The binder covered a surface of a GAF domain-containing protein made up of an acidic loop, a loop running from basic to small nonpolar residues, a charged helical face and an arginine-rich stretch of strand and loop. Every structure, contact and binding outcome described here came from computational prediction rather than measurement.

Target sequence: MRETKRRSDPLLCAVAAAQGRADQPDALYSALDDALKSAIGHKLFTILTYDDDTNEAARVYSNLPGPYPAGGRKRLAAGPWTEAVLDRGEAYIGRTGDDLREVFSDHELIASLGCASVLNMPVRWRGRTLGSLNLLHEAAWYGEDDVSACLPFAQLALPALLIQS

Starting antibody Fv: VH: QVQLVQSGAEVKKPGASVKVSCKASGYIFTYYYMHWVRQAPGQGLEWMGRISPDGAVTKYAPRLQDRVTMTRDTSTSTVYMELSSLRSEDTAVYYCARLPRSVDEYWGQGTTVTVSS VL: DVVMTQSPLSLPVTLGQPASISCKSSQSLVADNGKNSLNWFQQRPGQSPRRLIYWASKRDSGVPDRFSGSGSGTDFTLKISRVEAEDVGVYYCMQAIQFRLTFGQGTRLEIK

The two are predicted to dock like this:
Amino acid sequence: MRETKRRSDPLLCAVAAAQGRADQPDALYSALDDALKSAIGHKLFTILTYDDDTNEAARVYSNLPGPYPAGGRKRLAAGPWTEAVLDRGEAYIGRTGDDLREVFSDHELIASLGCASVLNMPVRWRGRTLGSLNLLHEAAWYGEDDVSACLPFAQLALPALLIQS
Amino acid sequence: QVQLVQSGAEVKKPGASVKVSCKASGYIFTYYYMHWVRQAPGQGLEWMGRISPDGAVTKYAPRLQDRVTMTRDTSTSTVYMELSSLRSEDTAVYYCARLPRSVDEYWGQGTTVTVSS
Amino acid sequence: DVVMTQSPLSLPVTLGQPASISCKSSQSLVADNGKNSLNWFQQRPGQSPRRLIYWASKRDSGVPDRFSGSGSGTDFTLKISRVEAEDVGVYYCMQAIQFRLTFGQGTRLEIK
């Protein structure tokens, strides 16, 4: 049974304060990891950046660096996911392992970590998706209320993502 | 059913500008990029650029970026392409199209622009 | 930019015979999910382009079975198993691996 989410104000303040630390971007990404684990929940948390010119994604943060190390770039095929998340700036919710199998080529690795649902939350700047916060957990963990809860945390990632662009 | 209906043929002199419209219906206008592609007589297809669903981001082909402007008007579900400083080699059929970030694609009927003295 | 090179540029074919069109890209079109971001278009005389094939090999809705696409990476082929009179037109490949879409030069298919 998923525990009911807590108030977000103190957690948002913690992430905002982390932006002042010298060890960026790691300080900010780690603060987002901790805050979102408390506010929403995740077993796997990653942050990706997107290059609109090459249609590539790069992982810049992972709470599980063994199976999901930071680094590397991968090319994205045009399809419903990229249209929604990258073009329209909509969050994607995959609710079951079957949903993830339809969308993600690494669905077996995801399943091996005990994950069967995902929230992909875009980070938006001037009509573009610069990156995404990606939360994964057991089946049916994420719903529409989690999109609203995640949004302010996602936008706090902007300073780190803008410097990289 | 999705329709992209473009404005009518234009005849222009060198140095002028042209603004072609593309009115969309049958889908949620603000969900999709719109692309413009042109075709000179007897030639192949040339991608000109695209505009984001909300109009905030435009990307143009490098050959054209100093002369092309794309805009969109959500209230009329219409996309515009304006090409300035026209030259004779700009004579072409201009298409709007909903292209490849979607599985489904649709093309307008084309707008003939003739640039002559 | 990704350069798309088609051959042949002119393809006279006898009715009922097969036709084959090659498309080569200057870089790989393979995406992370194994799909190739390569489309084939047909443009009949006086008409807008129409997509025939996406993901290098998937036929679009309403496209006859005589059209097939194959290939991966940088080398792709469009085949027509038996050319019919309605197939006259220009055929284009297009890459969509990046935002700046580029087309091949076109292959004009004619009945000889």
């Amino acid at each position: 049974m998923r525990e009911t989410k807590r108030r977000s104000d103190p957690l948002l303040c913690a992430v905002a304060a982390a932006q002042g630390r010298a060890d960026q971007p790691d300080a900010l990404y780690s603060a987002l990891d901790d805050a979102l684990k408390s506010a929403i929940g995740h077993k796997l948390f990653t942050i990706l950046t997107y290059d609109d010119d090459t249609n590539e994604a790069a992982r810049v943060y992972s709470n599980l660096p063994g199976p999901y190390p930071a680094g590397g770039r991968k090319r994205l095929a045009a399809g419903p996911w990229t249209e929604a998340v990258l073009d329209r700036g909509e969050a994607y919710i995959g609710r079951t392992g079957d949903d993830l199998r339809e969308v993600f080529s690494d669905h077996e690795l995801i399943a091996s970590l005990g994950c069967a649902s995902v929230l992909n939350m875009p980070v938006r700047w001037r009509g573009r998706t610069l990156g995404s916060l990606n939360l994964l957990h057991e089946a049916a963990w994420y719903g529409e209320d989690d999109v609203s809860a995640c949004l302010p945390f996602a936008q706090l990632a902007l300073p780190a993502l803008l410097i990289q662009s | 059913q999705v329709q992209l209906v473009q404005s009518g043929a234009e005849v222009k002199k060198p140095g002028a500008s042209v603004k072609v419209s593309c009115k969309a219906s049958g889908y949620i206008f603000t969900y999709y990029y719109m692309h413009w592609v042109r075709q000179a007589p007897g030639q192949g297809l040339e991608w000109m650029g695209r505009i984001s669903p909300d109009g905030a981001v435009t990307k143009y082909a490098p050959r054209l970026q100093d002369r092309v402007t794309m805009t969109r008007d959500t209230s009329t579900s219409t996309v515009y392409m304006e090409l300035s400083s026209l030259r004779s080699e700009d004579t072409a059929v201009y298409y709007c199209a909903r292209l490849p970030r979607s599985v489904d694609e649709y093309w307008g009927q084309g707008t003939t622009v003739t640039v002559s003295s | 930019d990704v350069v798309m090179t088609q051959s042949p540029l002119s393809l006279p074919v006898t009715l009922g015979q097969p036709a084959s069109i090659s498309c080569k890209s200057s870089q790989s079109l393979v995406a992370d999910n194994g799909k190739n971001s390569l489309n084939w278009f047909q443009q009949r005389p006086g008409q807008s382009p129409r997509r025939l094939i996406y993901w290098a090999s998937k036929r679009d809705s309403g496209v006859p079975d005589r059209f097939s696409g194959s290939g991966s990476g940088t080398d792709f082929t469009l085949k027509i198993s038996r050319v019919e009179a309605e197939d006259v037109g220009v055929y284009y490949c297009m890459q969509a691996i990046q935002f700046r879409l580029t087309f091949g030069q076109g292959t004009r298919l004619e009945i000889k």

Binder residues carry H: or L: for the heavy or light chain and are numbered sequentially along each; target residues have no prefix. Initially, CDR-L1 lay along K74 to A77, CDR-H1 met helical E83 and R88, and CDR-L3, CDR-H2 and CDR-H3 reached the acidic loop at D52 and D53. Each step compared one swap with the parent sequence, the best design up to that point.

## Step 1: L:F99N

L:F99N, in CDR-L3, strengthened predicted binding. The phenylalanine had rested against D53, whereas asparagine hydrogen-bonded to both the backbone and side chain of D52. A small amide probably suited this acidic loop better than a nonpolar ring. H:R50 also replaced H:R101 as the salt-bridge partner of D52, and CDR-H3 lost packing against L86 and P80. The swap was carried forward.

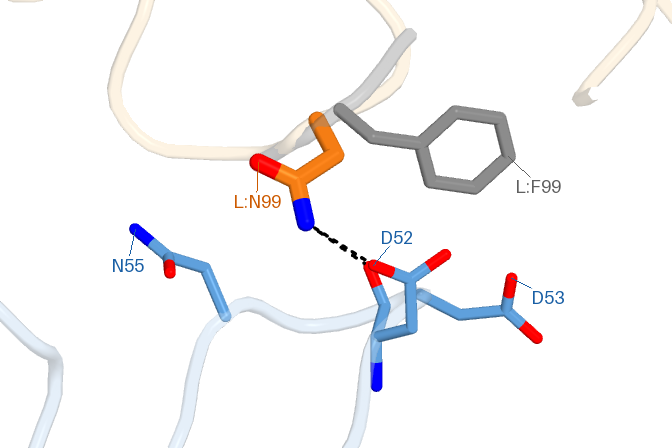
L:F99N beside D52, D53 and N55, with the old side chain gray, the new one orange and target residues blue. These views use one predicted model apiece and draw its polar contacts as dashes; the text follows the consensus of the predictions, so the two can differ.

## Step 2: H:Y31E

With H:Y31E, in CDR-H1, modelled binding got worse. Glutamate lay against R88 as tyrosine had, but brought its negative charge close to E90. That repulsion may have outweighed any attraction to the arginine, and tyrosine was retained.

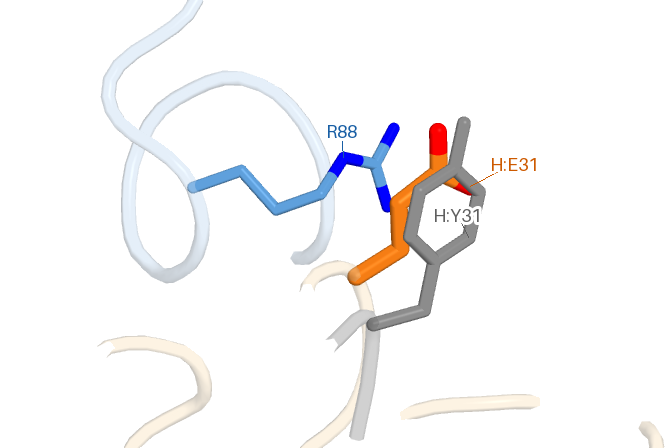
H:Y31E with target residue R88.

## Step 3: L:D32Y

The L:D32Y variant fell far short of the parent sequence in predicted binding. This CDR-L1 aspartate had packed against R75 and shared a backbone-to-backbone hydrogen bond with it. With tyrosine, the binder could not be placed reliably, so poor accommodation of the ring remained only a possibility. The swap was discarded.

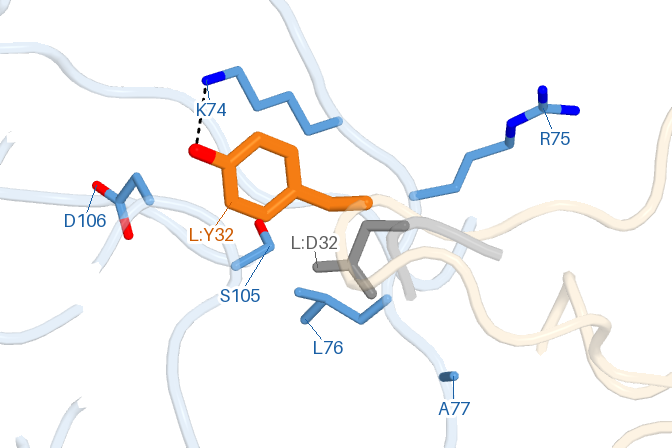
L:D32Y with K74 to A77, S105 and D106.

## Step 4: H:T30R

Introduced into CDR-H1, H:T30R was a setback for computed binding and was dropped. Threonine had only grazed R88, and arginine found no lasting partner. A backbone hydrogen bond appeared elsewhere, between L:V30 and R75, so the contacts did not explain the decline.

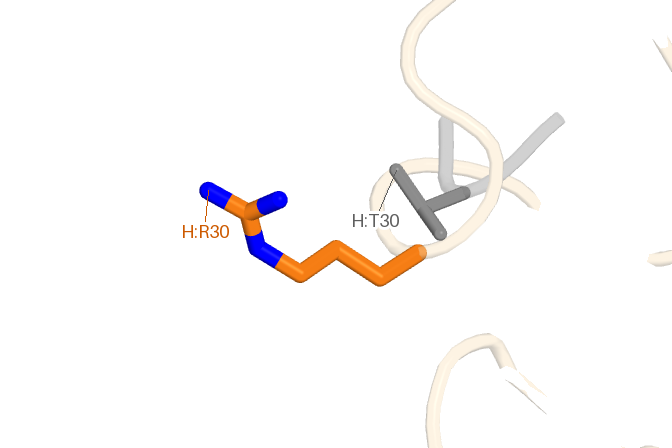
H:T30R, with no target residue near enough to be drawn.

## Step 5: H:D54Q

H:D54Q, in CDR-H2, weakened predicted binding. Aspartate had made marginal contact with R124 and G127, while glutamine brushed only G127. Removing a negative charge beside this arginine-rich stretch plausibly cost some electrostatic attraction. Aspartate stayed.

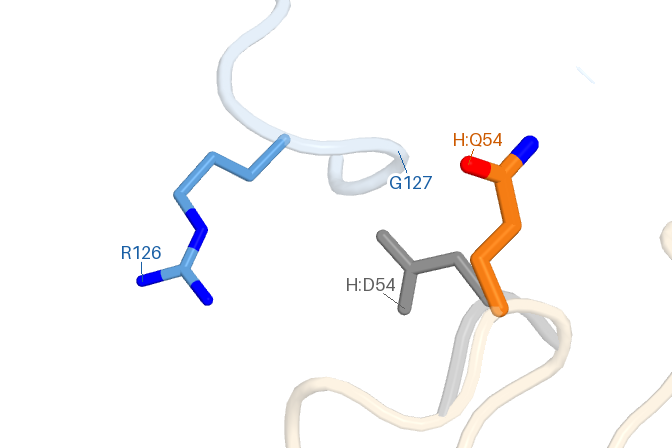
H:D54Q near R126 and G127, with the old binder laid onto the new pose.

## Step 6: H:Y31K

As for H:Y31K, modelled binding stayed about where it was. Lysine preserved the tyrosine's packing against R88 despite the nearby like charge. The aromatic ring thus seemed dispensable at this CDR-H1 position, although glutamate had been tolerated less well. The parent sequence was unchanged.

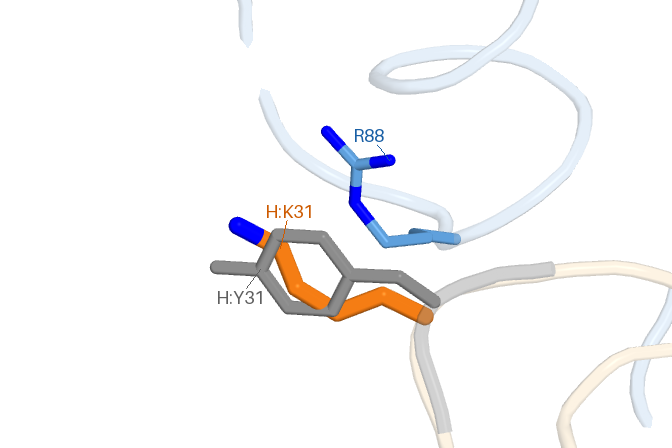
H:Y31K with target residue R88.

## Step 7: L:N99K

The L:N99K variant underperformed the parent sequence by a wide margin in computed binding. Asparagine had hydrogen-bonded to D52, but lysine left the arrangement of the complex uncertain. Although a positive charge might appear suited to an acidic loop, the results for phenylalanine, asparagine and lysine suggested that size and hydrogen-bond geometry mattered more. Asparagine was kept.

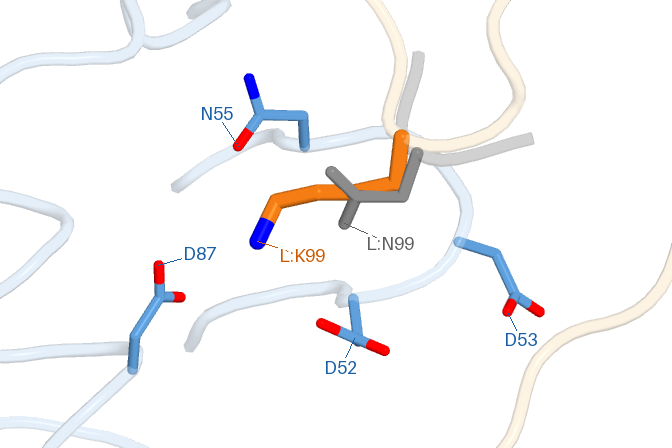
L:N99K with D52, D53, N55 and D87.

## Step 8: L:D32Q

Placed in CDR-L1, L:D32Q was detrimental to predicted binding, though less so than tyrosine. No dependable model emerged to show whether the aspartate's contacts with R75 survived. Glutamine is polar but longer and uncharged, so polarity alone appeared insufficient. The swap was not adopted.

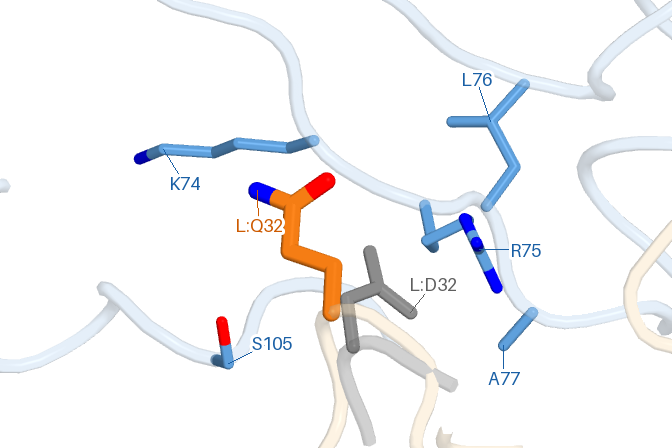
L:D32Q with K74 to A77 and S105.

## Step 9: L:L29F

L:L29F, in CDR-L1, greatly weakened modelled binding and was rejected. Leucine had made no consistent target contact, yet with phenylalanine the binder's position became uncertain. Direct contacts offered no explanation; the leucine may have supported the loop's shape from within.

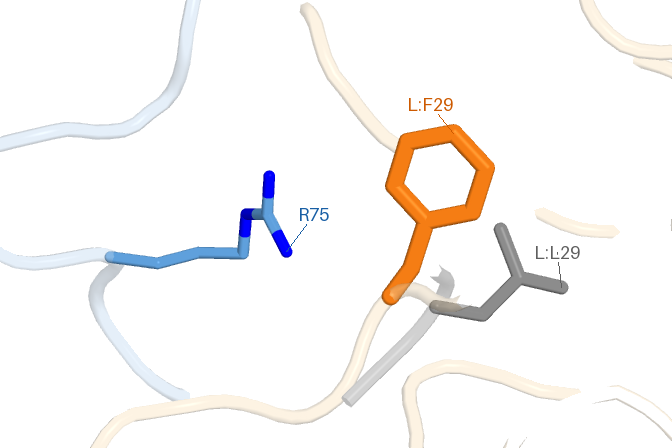
L:L29F with target residue R75.

## Step 10: L:D32F

With L:D32F, predicted binding got much worse. The aspartate's defined contacts with R75 again gave way to an unreliable model. Both aromatic residues had fared worse than glutamine, consistent with a site that preferred a short acidic side chain and particularly disfavored bulk. Aspartate remained.

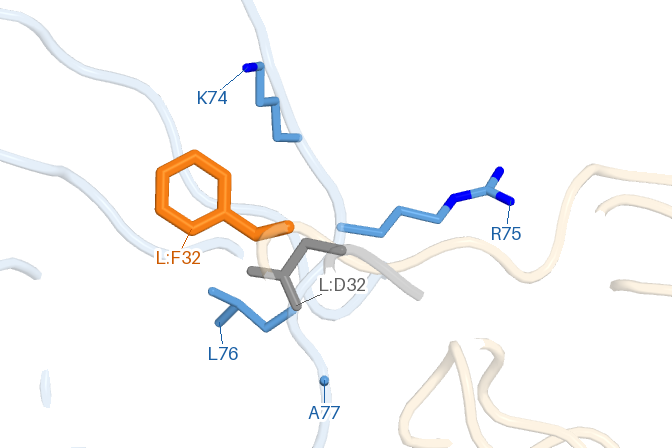
L:D32F with K74, R75, L76 and A77.

## Step 11: H:Y33R

The H:Y33R variant roughly paralleled the parent sequence in computed binding. The CDR-H1 tyrosine had leaned on D87, and arginine formed a salt bridge with it instead. The new ion pair may only have offset the lost ring packing and the cost of shedding water. Tyrosine was retained.

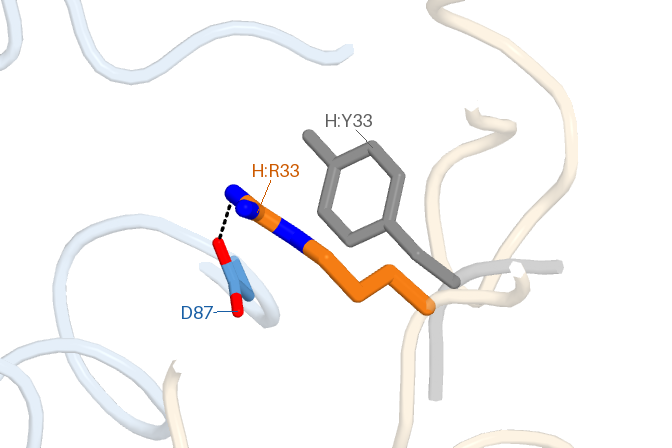
H:Y33R with target residue D87.

## Step 12: H:V57I

Introduced into CDR-H2, H:V57I was an essentially neutral change for predicted binding and was not kept. Valine had contacted G127 and R128; isoleucine packed only against R128, while H:K59 gained packing with D53. The similar branched side chain apparently redistributed contacts without net benefit.

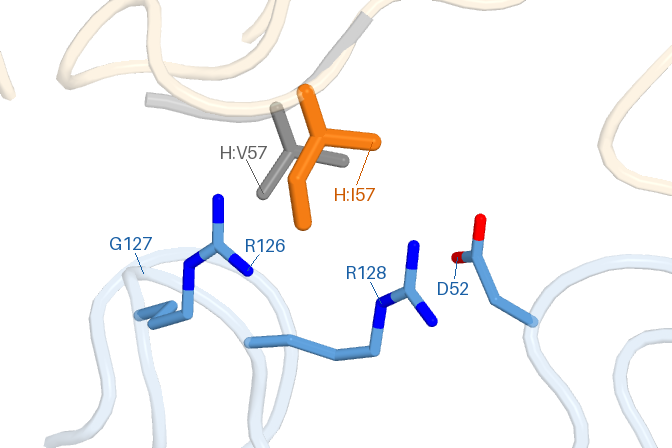
H:V57I with D52, R126, G127 and R128.

## Step 13: H:S102V

H:S102V, in CDR-H3, weakened computed binding. Serine had skimmed A78 and G79, whereas valine settled against G79, and L:S28 and the L:V30 backbone gained hydrogen bonds to R75. These added contacts did not account for the loss. Serine stayed.

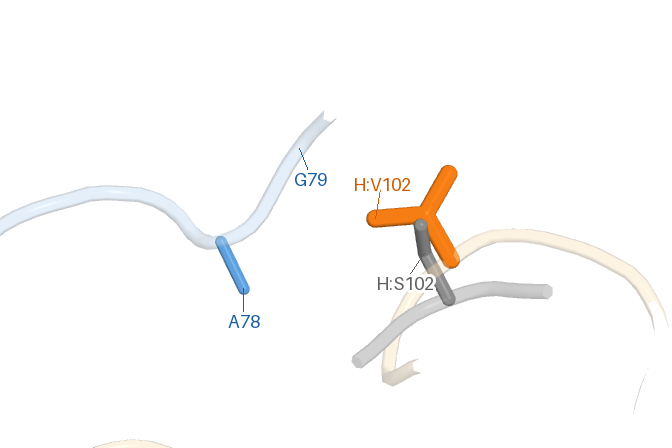
H:S102V with A78 and G79.

## Step 14: L:A31L

In the case of L:A31L, in CDR-L1, modelled binding got better. Alanine and leucine both packed against A77, and a backbone hydrogen bond between L:S28 and R75 was lost. The larger side chain may have buried more nonpolar surface, although the contacts alone did not establish this. The swap entered the parent sequence.

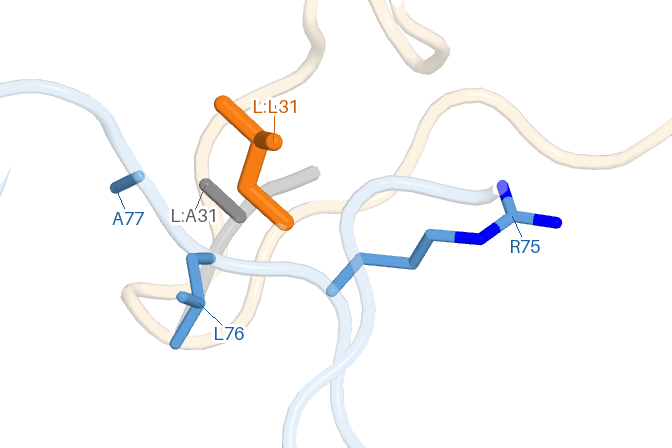
L:A31L with R75, L76 and A77.

## Step 15: H:V57Y

The H:V57Y variant far outperformed the parent sequence in predicted binding. Tyrosine preserved the valine's packing against G127 and R128 and also reached D52, lying against it and forming a hydrogen bond. Nearby, H:D54 gained a salt bridge with R124. The hydroxyl-tipped ring probably helped by spanning two target loops, which isoleucine had not done. The swap was carried forward.

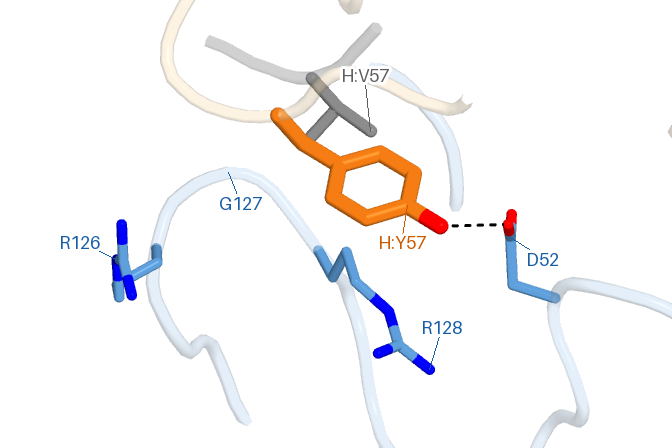
H:V57Y with D52, R126, G127 and R128.

## Step 16: L:I97G

Placed in CDR-L3, L:I97G made little difference to computed binding and was not adopted. Glycine kept the backbone hydrogen bond to N55 but gave up the isoleucine's packing against R75. R75 also exchanged a hydrogen bond with L:Q27 for one with the L:S28 backbone, and H:R101 gained packing with A78. The backbone seemed to matter more here than the side chain.

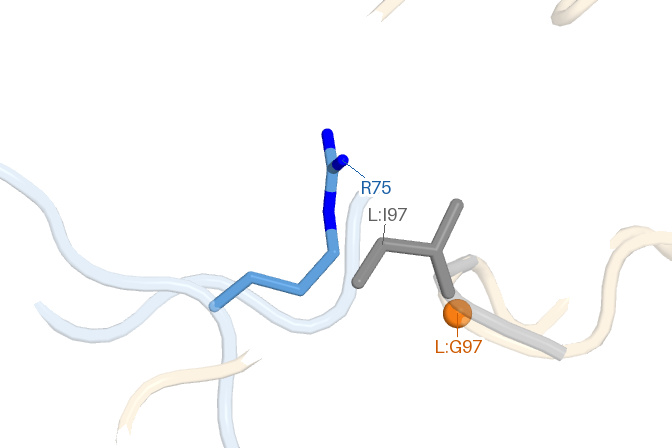
L:I97G with target residue R75.

## The resulting design and its interface

The best design combined L:F99N, L:A31L and H:V57Y. It was predicted to bind far better than the starting Fv, with a confidently modelled interface.

Final sequence: VH: QVQLVQSGAEVKKPGASVKVSCKASGYIFTYYYMHWVRQAPGQGLEWMGRISPDGAYTKYAPRLQDRVTMTRDTSTSTVYMELSSLRSEDTAVYYCARLPRSVDEYWGQGTTVTVSS VL: DVVMTQSPLSLPVTLGQPASISCKSSQSLVLDNGKNSLNWFQQRPGQSPRRLIYWASKRDSGVPDRFSGSGSGTDFTLKISRVEAEDVGVYYCMQAIQNRLTFGQGTRLEIK

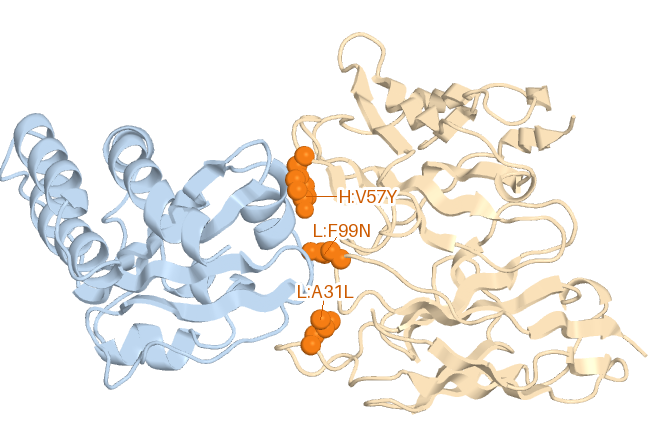
The whole final complex, with the target pale blue, the binder pale orange and side chains that differ from the start as orange spheres.

The predictions favored surrounding D52 with well-fitted polar partners: a compact amide at L:N99, a salt bridge from H:R50, and a hydrogen-bonding aromatic at H:Y57 that also covered G127 and R128. Complementary charges flanked these, with H:K59 paired to D53 and H:D54 to R124. Along K74 to A77, they favored a larger aliphatic residue at L:L31 and a short acidic one at L:D32, whose backbone paired with that of R75. The contacts with D87 and R88 were more permissive, accepting tyrosine or arginine at H:33 and tyrosine or lysine at H:31.

The models argued most strongly against aromatics at L:32, phenylalanine at L:29 and lysine at L:99. They also disfavored glutamine in place of L:D32 or H:D54, glutamate at H:31, arginine at H:30 and valine at H:102. Overall, predicted binding appeared to reward side chains of suitable length and hydrogen-bonding geometry more reliably than extra charge or extra contacts alone.